Fitting a nanobody to a site on ammonia monooxygenase

The site on ammonia monooxygenase posed a problem of mixed chemistry. Its strands and loops offered aromatic and aliphatic side chains to cover, charged groups of both signs, and backbone available for hydrogen bonding. A binder had to bury the greasy surfaces while giving new partners to any polar groups it took out of water.

The target sequence, possibly one domain of the protein: MPKVNFCNNNKSLLFDCPGCKYPHKVNVEAFEDQPVWQYNGNADSPTISPSIRVKWDEGDDHRQCCCHSFVTDGKIQFLNDCTHALAGQTVELPDWSCL

The starting nanobody: EVQLVESGGGVVQPGGSLRLSCAASGFTLSDYAMYWYRQAAGIERELIARIIGDAAINYVDSVKGRFTISRDNSENTMYLQMNSLRAEDTGLYYCAKAPYYEGFFGKPDIWGQGTLVTVSS

Predicted starting complex, target first:
Amino acid sequence: MPKVNFCNNNKSLLFDCPGCKYPHKVNVEAFEDQPVWQYNGNADSPTISPSIRVKWDEGDDHRQCCCHSFVTDGKIQFLNDCTHALAGQTVELPDWSCL
Amino acid sequence: EVQLVESGGGVVQPGGSLRLSCAASGFTLSDYAMYWYRQAAGIERELIARIIGDAAINYVDSVKGRFTISRDNSENTMYLQMNSLRAEDTGLYYCAKAPYYEGFFGKPDIWGQGTLVTVSS
């Protein structure tokens, strides 16, 4: 079962993050002058490099949040600077088609 | 002003069909993760369907094969075609927009007012 899905005319990948509980998008070809990641072409066992870091503010108090990870062979390794409960853990990426 | 307005709810018999609309203003629908939720009386709001960008559509198991999410970019409107309706589909249906952070779609933060769907014989 695929763990990633293409969007933006196959220039971007989407995956569901088990730490954030919401989708990430990374560019795998040039798109809108944004960073580009390498992708091994295997949707069932994706490797995406280099690391992925996203930052956002959450809630009315603007709490600063971070998700920082490596995606290797269908697993996601969260670094210790993540602000969610899976910080420092490695888990399987969920199948994209499952909500 | 950013707004979502649902319409198309109504009363229908089991096995019937309805098409819900979610008209968006103040932003371009196709730039964001968009969601349909529903809420039955006394129950927490539940996610039922998601559309992201041009092709990423997902459903929860309870509606898969019966409901179809779609979008008309020229009208900036998202739709939910609901077929083979059951009594348990009764509830208030909401569309929702997630914010976008660079590389990440967040928790939905903009909601419509909801449109009521009643499935009864």

Every structure and binding outcome here was computed, and nothing was measured. Residues are numbered sequentially along each chain, not by an antibody scheme. All swaps were in the nanobody, whose binding loops are CDR1, CDR2 and CDR3, and each candidate was built on and compared with the best design so far.

The first candidate changed aspartate 54 to tyrosine and alanine 56 to isoleucine, both in CDR2, and scored far below the starting design. Asp54 had hydrogen-bonded to the backbone of target Asn8, and Ala56 had rested against target Trp96. The altered nanobody could not be placed reliably, so crowding by the larger side chains was only a guess.

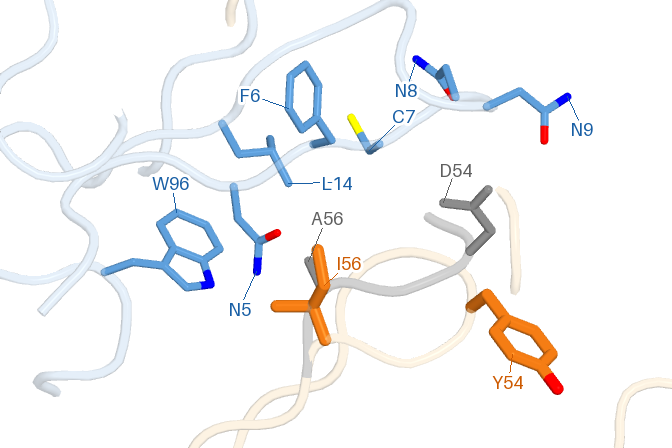
Aspartate 54 to tyrosine and alanine 56 to isoleucine near target Asn8 and Trp96, with old side chains gray, new ones orange and target residues blue. Here and below, any dashes link polar atoms that lie close in one sampled model; the text follows the consensus of the predictions, so the two can differ.

Next came alanine 56 to proline in CDR2, with phenylalanine 105 to tyrosine in CDR3. Predicted binding improved. Where alanine had leaned on target Trp96, proline lay against target Asn5 and made a backbone hydrogen bond to Trp96. Tyr105 kept the backbone pairing with target Pro23 and the packing on Pro23 and Lys25, and also reached target Leu14. A stiffer loop or wider coverage could have helped, and both swaps were carried forward.

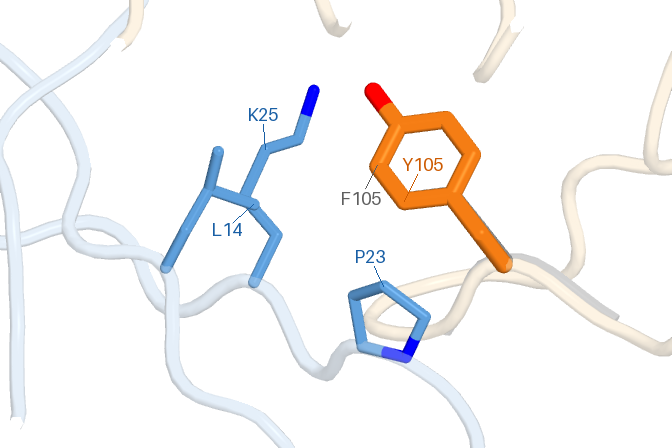
Phenylalanine 105 to tyrosine beside target Leu14, Pro23 and Lys25.

Swapping aspartate 54 to histidine and tyrosine 105 to leucine greatly reduced predicted binding. Asp54 had touched target Cys7 and bonded to the backbone of Asn8 and Asn9, whereas histidine only grazed Phe6 and Cys7. Leu105 held on to target Pro23 but no longer covered Leu14 or Lys25. Both loops lost contacts, so neither swap could be blamed alone.

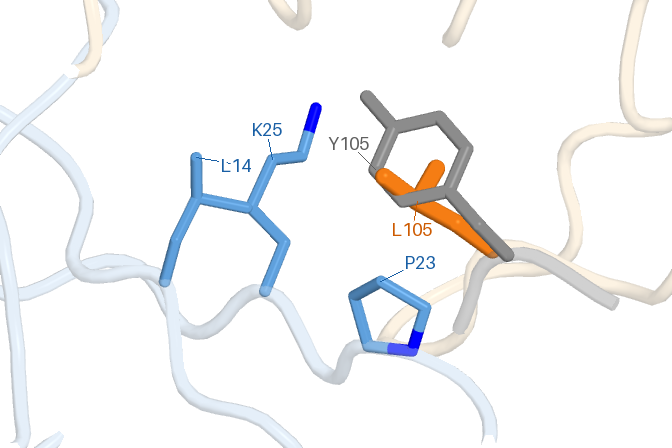
Tyrosine 105 to leucine, with target Leu14, Pro23 and Lys25.

A CDR3 candidate, glycine 106 to aspartate with lysine 107 to valine, scored far below the best design so far. Asp106 turned a faint contact with target Tyr22 into packing and a hydrogen bond, and valine lay on that ring as lysine had. Elsewhere, binder Asp54 lost its bond to target Asn9. The local contacts did not explain the drop, though the loop may have needed glycine's flexibility.

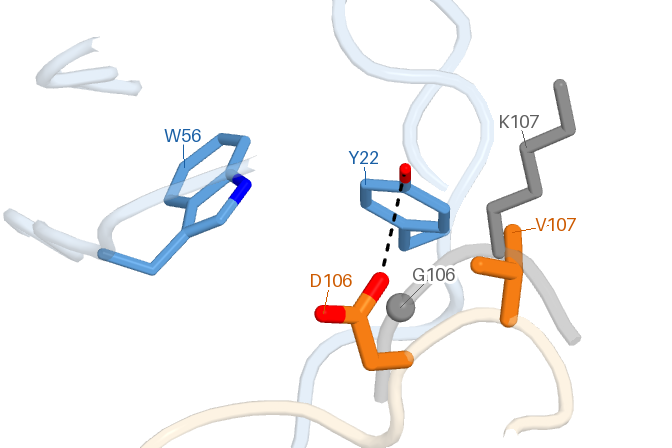
Glycine 106 to aspartate and lysine 107 to valine near target Tyr22 and Trp56.

With arginine 50 to tryptophan in CDR2 and tyrosine 100 to valine in CDR3, predicted binding was sharply reduced. Arg50 had formed a salt bridge with target Asp16 while lying against Trp96 and Leu99, and Tyr100 had covered target Lys25. No dependable model of the new complex emerged. Tryptophan cannot supply that charge pairing, which made it a plausible but unproven cause.

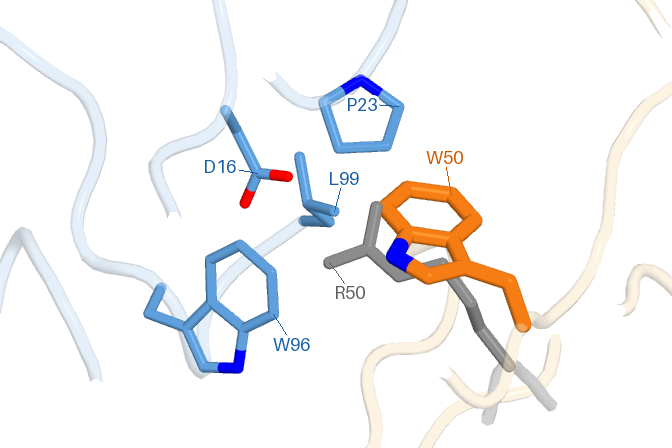
Arginine 50 to tryptophan, with target Asp16, Trp96 and Leu99.

A single CDR2 swap, glycine 53 to glutamate, scored above the best design so far and was kept. Glycine had made no consistent contact. Glutamate lay against target Cys7, hydrogen-bonded to the backbone of Asn8 and formed a salt bridge with Lys25. Its length and charge apparently suited this gap well enough to outweigh some packing lost by binder Phe104 and Tyr105.

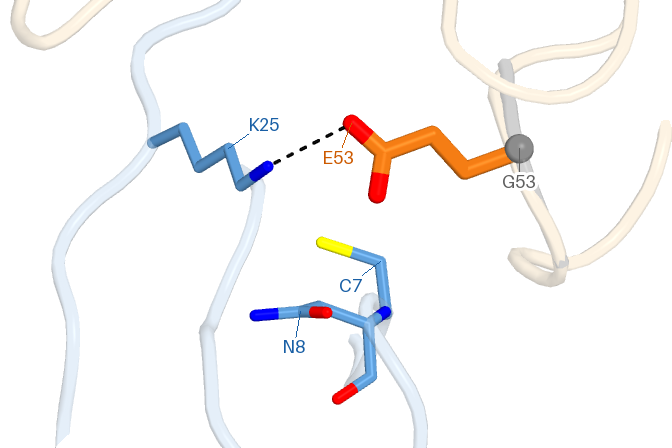
Glycine 53 to glutamate beside target Cys7, Asn8 and Lys25.

Changing tyrosine 101 to arginine and tyrosine 105 to arginine in CDR3 reduced predicted binding. Position 101 lost its packing on target Trp56. Arg105 left target Leu14 and Pro23 for Cys20, Tyr22, His24 and Trp56, while binder Phe104 lost Tyr22 and His24, and binder Gly106 took over the backbone pairing with Pro23. The loop seemed to have slipped by a residue, putting a charged group where an aromatic ring had fitted.

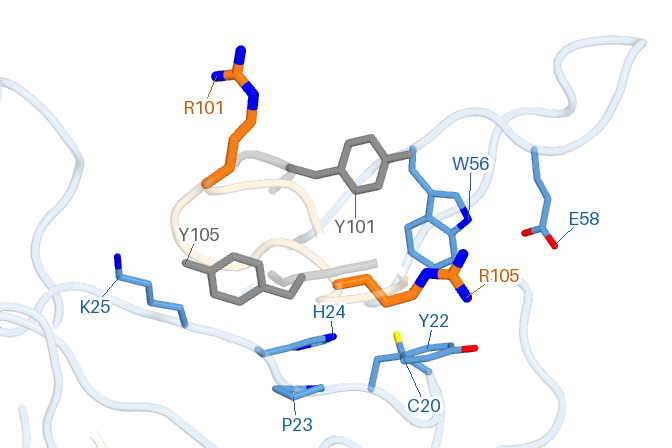
Tyrosines 101 and 105 to arginine among target Tyr22, Pro23, His24 and Trp56.

Aspartate 54 to valine, paired with asparagine 58 to phenylalanine in CDR2, scored far below the best design so far. Valine's side chain could not bond to the backbone of target Asn8 and Asn9. Phenylalanine touched target Ser97 and Leu99 but gave up asparagine's bond to the Trp96 backbone, and binder framework residues Leu47 and Val60 came off Leu99. Hydrophobic groups were probably poor replacements where target backbone needed partners.

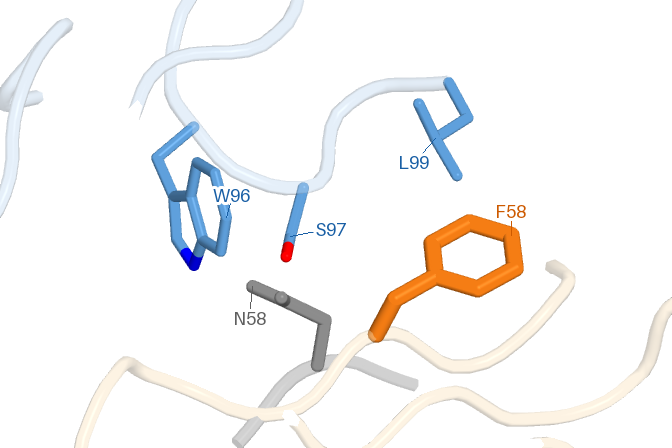
Asparagine 58 to phenylalanine near target Trp96, Ser97 and Leu99.

Lysine 107 to arginine in CDR3 left predicted binding essentially unchanged. Both long, positive side chains rested on target Tyr22, and arginine added no new interaction. Lysine stayed.

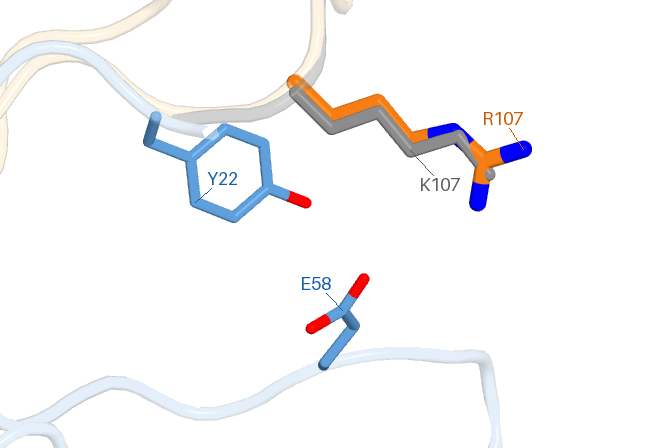
Lysine 107 to arginine, with target Tyr22 and Glu58.

The next candidate changed alanine 55 to valine and proline 56 to glutamate in CDR2, and predicted binding was much reduced. Valine pressed on target Cys7, which alanine had only brushed, and glutamate hydrogen-bonded to target Asn5 and Trp96. However, binder Glu53 lost its bond to the backbone of target Asn8. Added bulk or the loss of proline's rigidity may have reshaped the loop at a cost the new contacts did not repay.

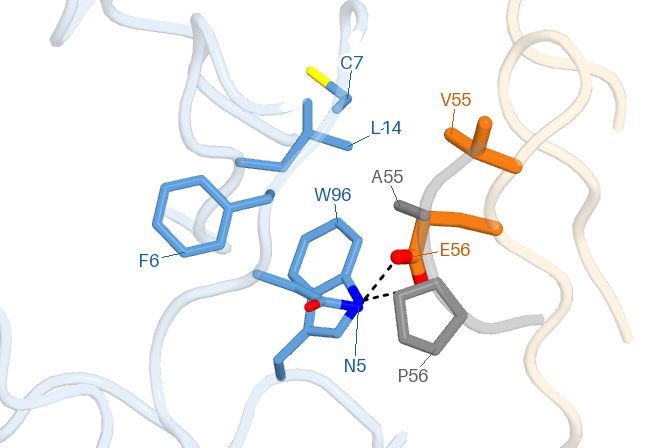
Alanine 55 to valine and proline 56 to glutamate near target Asn5, Cys7 and Trp96.

Tyrosine 100 to leucine with glutamate 102 to aspartate, both in CDR3, improved predicted binding, and the pair was carried forward. Leucine lay on target Lys25 as tyrosine had, and either acid at 102 scarcely reached target Val54. Binder Tyr105 regained its packing on target Pro23, while binder Tyr101 left target Trp56. These small shifts did not clearly account for the gain.

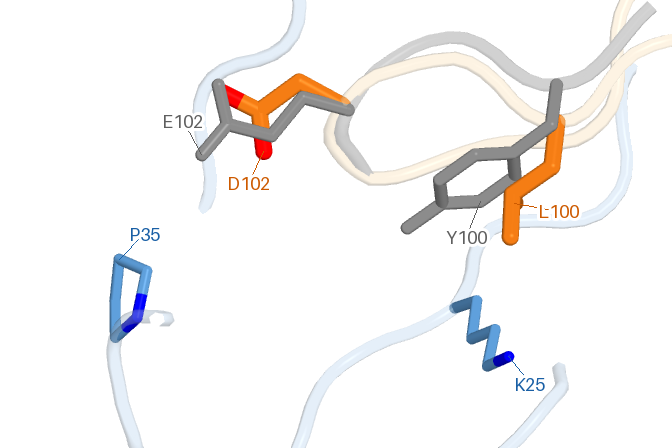
Tyrosine 100 to leucine and glutamate 102 to aspartate, with target Lys25 and Pro35.

Combining alanine 55 to glycine in CDR2 with tyrosine 105 to tryptophan in CDR3 gave a candidate that scored far below the best design so far. Position 55 remained marginal to the interface, and Trp105 kept target Pro23 but lost Leu14. Binder Pro56 and Asn58 also lost backbone hydrogen bonds with target Trp96. Glycine may have loosened CDR2, or the larger ring may have displaced the binder.

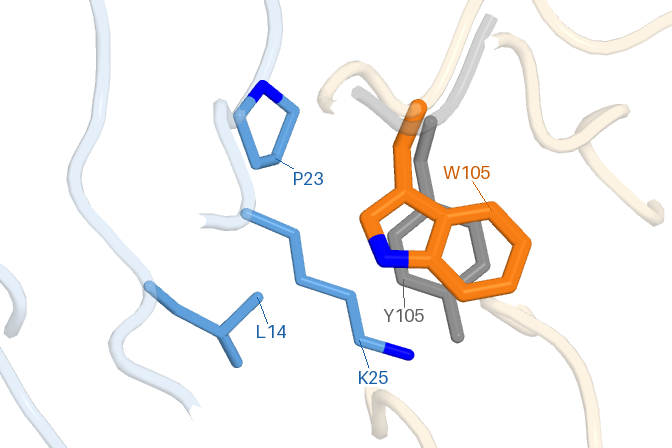
Tyrosine 105 to tryptophan beside target Leu14, Pro23 and Lys25.

After glutamate 53 to glutamine and asparagine 58 to leucine in CDR2, predicted binding was reduced. Neutral glutamine lost the salt bridge to target Lys25 and the bond to Asn8. Leucine preserved packing on target Trp96 and Leu99 but not the hydrogen bonds to Trp96. Each swap roughly conserved size, suggesting that shape alone was insufficient at one or both positions.

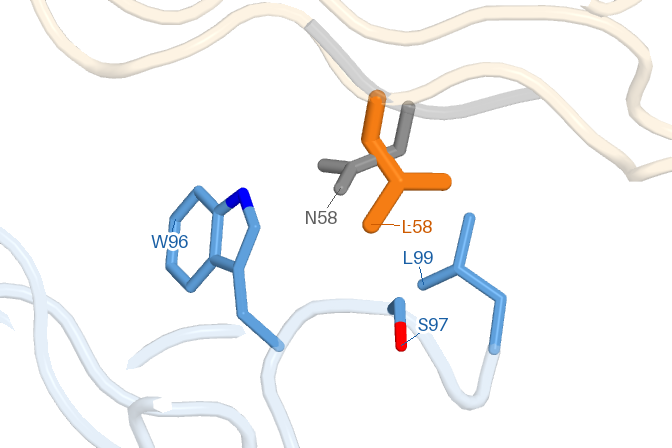
Asparagine 58 to leucine, with target Trp96, Ser97 and Leu99.

Glycine 103 to tyrosine, alone in CDR3, scored below the best design so far. The backbone pairing with target Lys25 survived. Tyrosine also reached the target's Pro35, Trp37, Ile52, Arg53 and Val54, and bonded to the backbone of that arginine. The contacts did not explain the decline, which might have reflected strain in a backbone shape better suited to glycine.

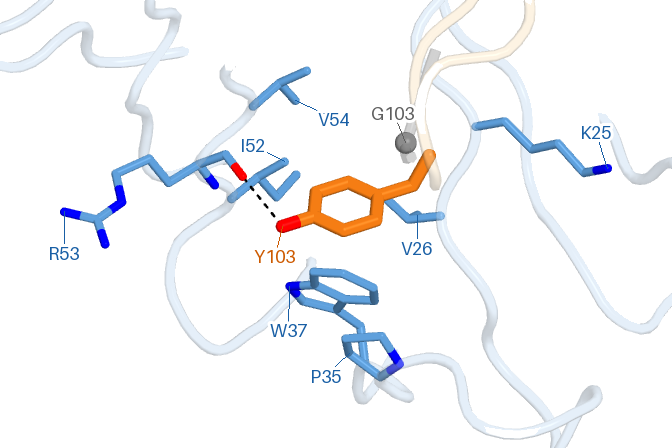
Glycine 103 to tyrosine among target Lys25, Pro35, Trp37 and Arg53.

At the same position, glycine 103 to glutamate reduced predicted binding. The backbone pairing with target Lys25 disappeared, glutamate merely skimmed target Val54, and binder Phe104 moved off target Tyr22 onto Lys25. With both an aromatic and an acidic replacement scoring lower, the simplest inference was that the loop preferred glycine here.

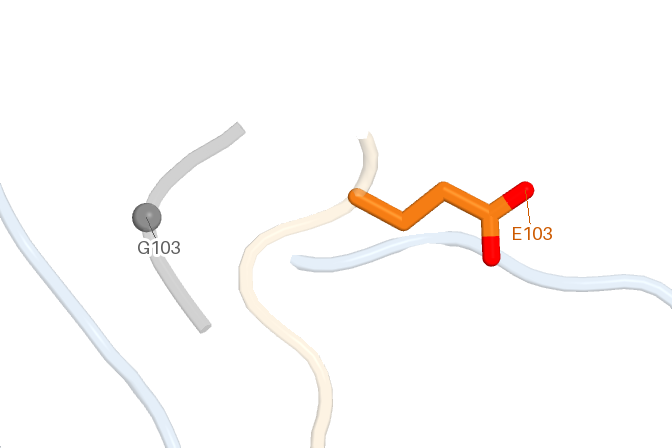
Glycine 103 to glutamate, with the old binder overlaid on the new pose and no target residue near enough to draw.

Tyrosine 35 to glutamine in CDR1, together with arginine 50 to lysine in CDR2, scored far below the best design so far. Position 35 lost its faint contact with target Pro23. Lysine retained the salt bridge to target Asp16 and the packing on Trp96 and Leu99, though binder Asn58 lost a hydrogen bond to Trp96. So little change hardly explained so large a drop. Arginine's broad charged group, or support for the loops from Tyr35, may have mattered.

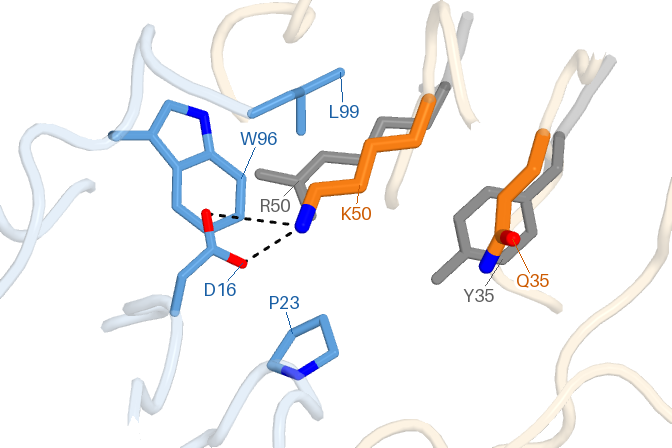
Tyrosine 35 to glutamine and arginine 50 to lysine near target Asp16, Pro23 and Trp96.

The best design overall combined glycine 53 to glutamate, alanine 56 to proline, tyrosine 100 to leucine, glutamate 102 to aspartate and phenylalanine 105 to tyrosine. It scored far above the start, and its interface was predicted with confidence.

Its sequence: EVQLVESGGGVVQPGGSLRLSCAASGFTLSDYAMYWYRQAAGIERELIARIIEDAPINYVDSVKGRFTISRDNSENTMYLQMNSLRAEDTGLYYCAKAPLYDGFYGKPDIWGQGTLVTVSS

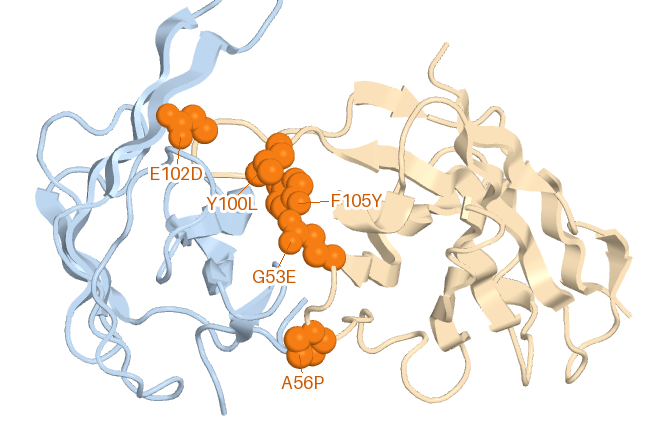
The final complex, with the target pale blue, the binder pale orange and side chains that differ from the start as orange spheres.

The predictions favored a CDR2 with well-matched polar groups: Arg50 opposite target Asp16, Glu53 opposite target Lys25, Asp54 on the backbone of target Asn8 and Asn9, and Asn58 bonded to target Trp96. Among the gains, only that of Glu53 was isolated by a single swap. Nonpolar packing accompanied these bonds, with binder Ile52 on target Leu14, Pro23 and Trp96, binder Pro56 on target Asn5 and Trp96, and framework Leu47 and Val60 on target Leu99.

In CDR3, they favored backbone pairing from Gly103 and Tyr105 to target Lys25 and Pro23, with the ring of binder Phe104 among target Tyr22, His24, Val54 and Trp56. Leucine sufficed at binder position 100, and either lysine or arginine at 107. The predictions went against candidates that replaced CDR2's polar anchors with hydrophobic groups, gave side chains to glycines 103 or 106, or exchanged Ala55 or Tyr105, even when new contacts appeared.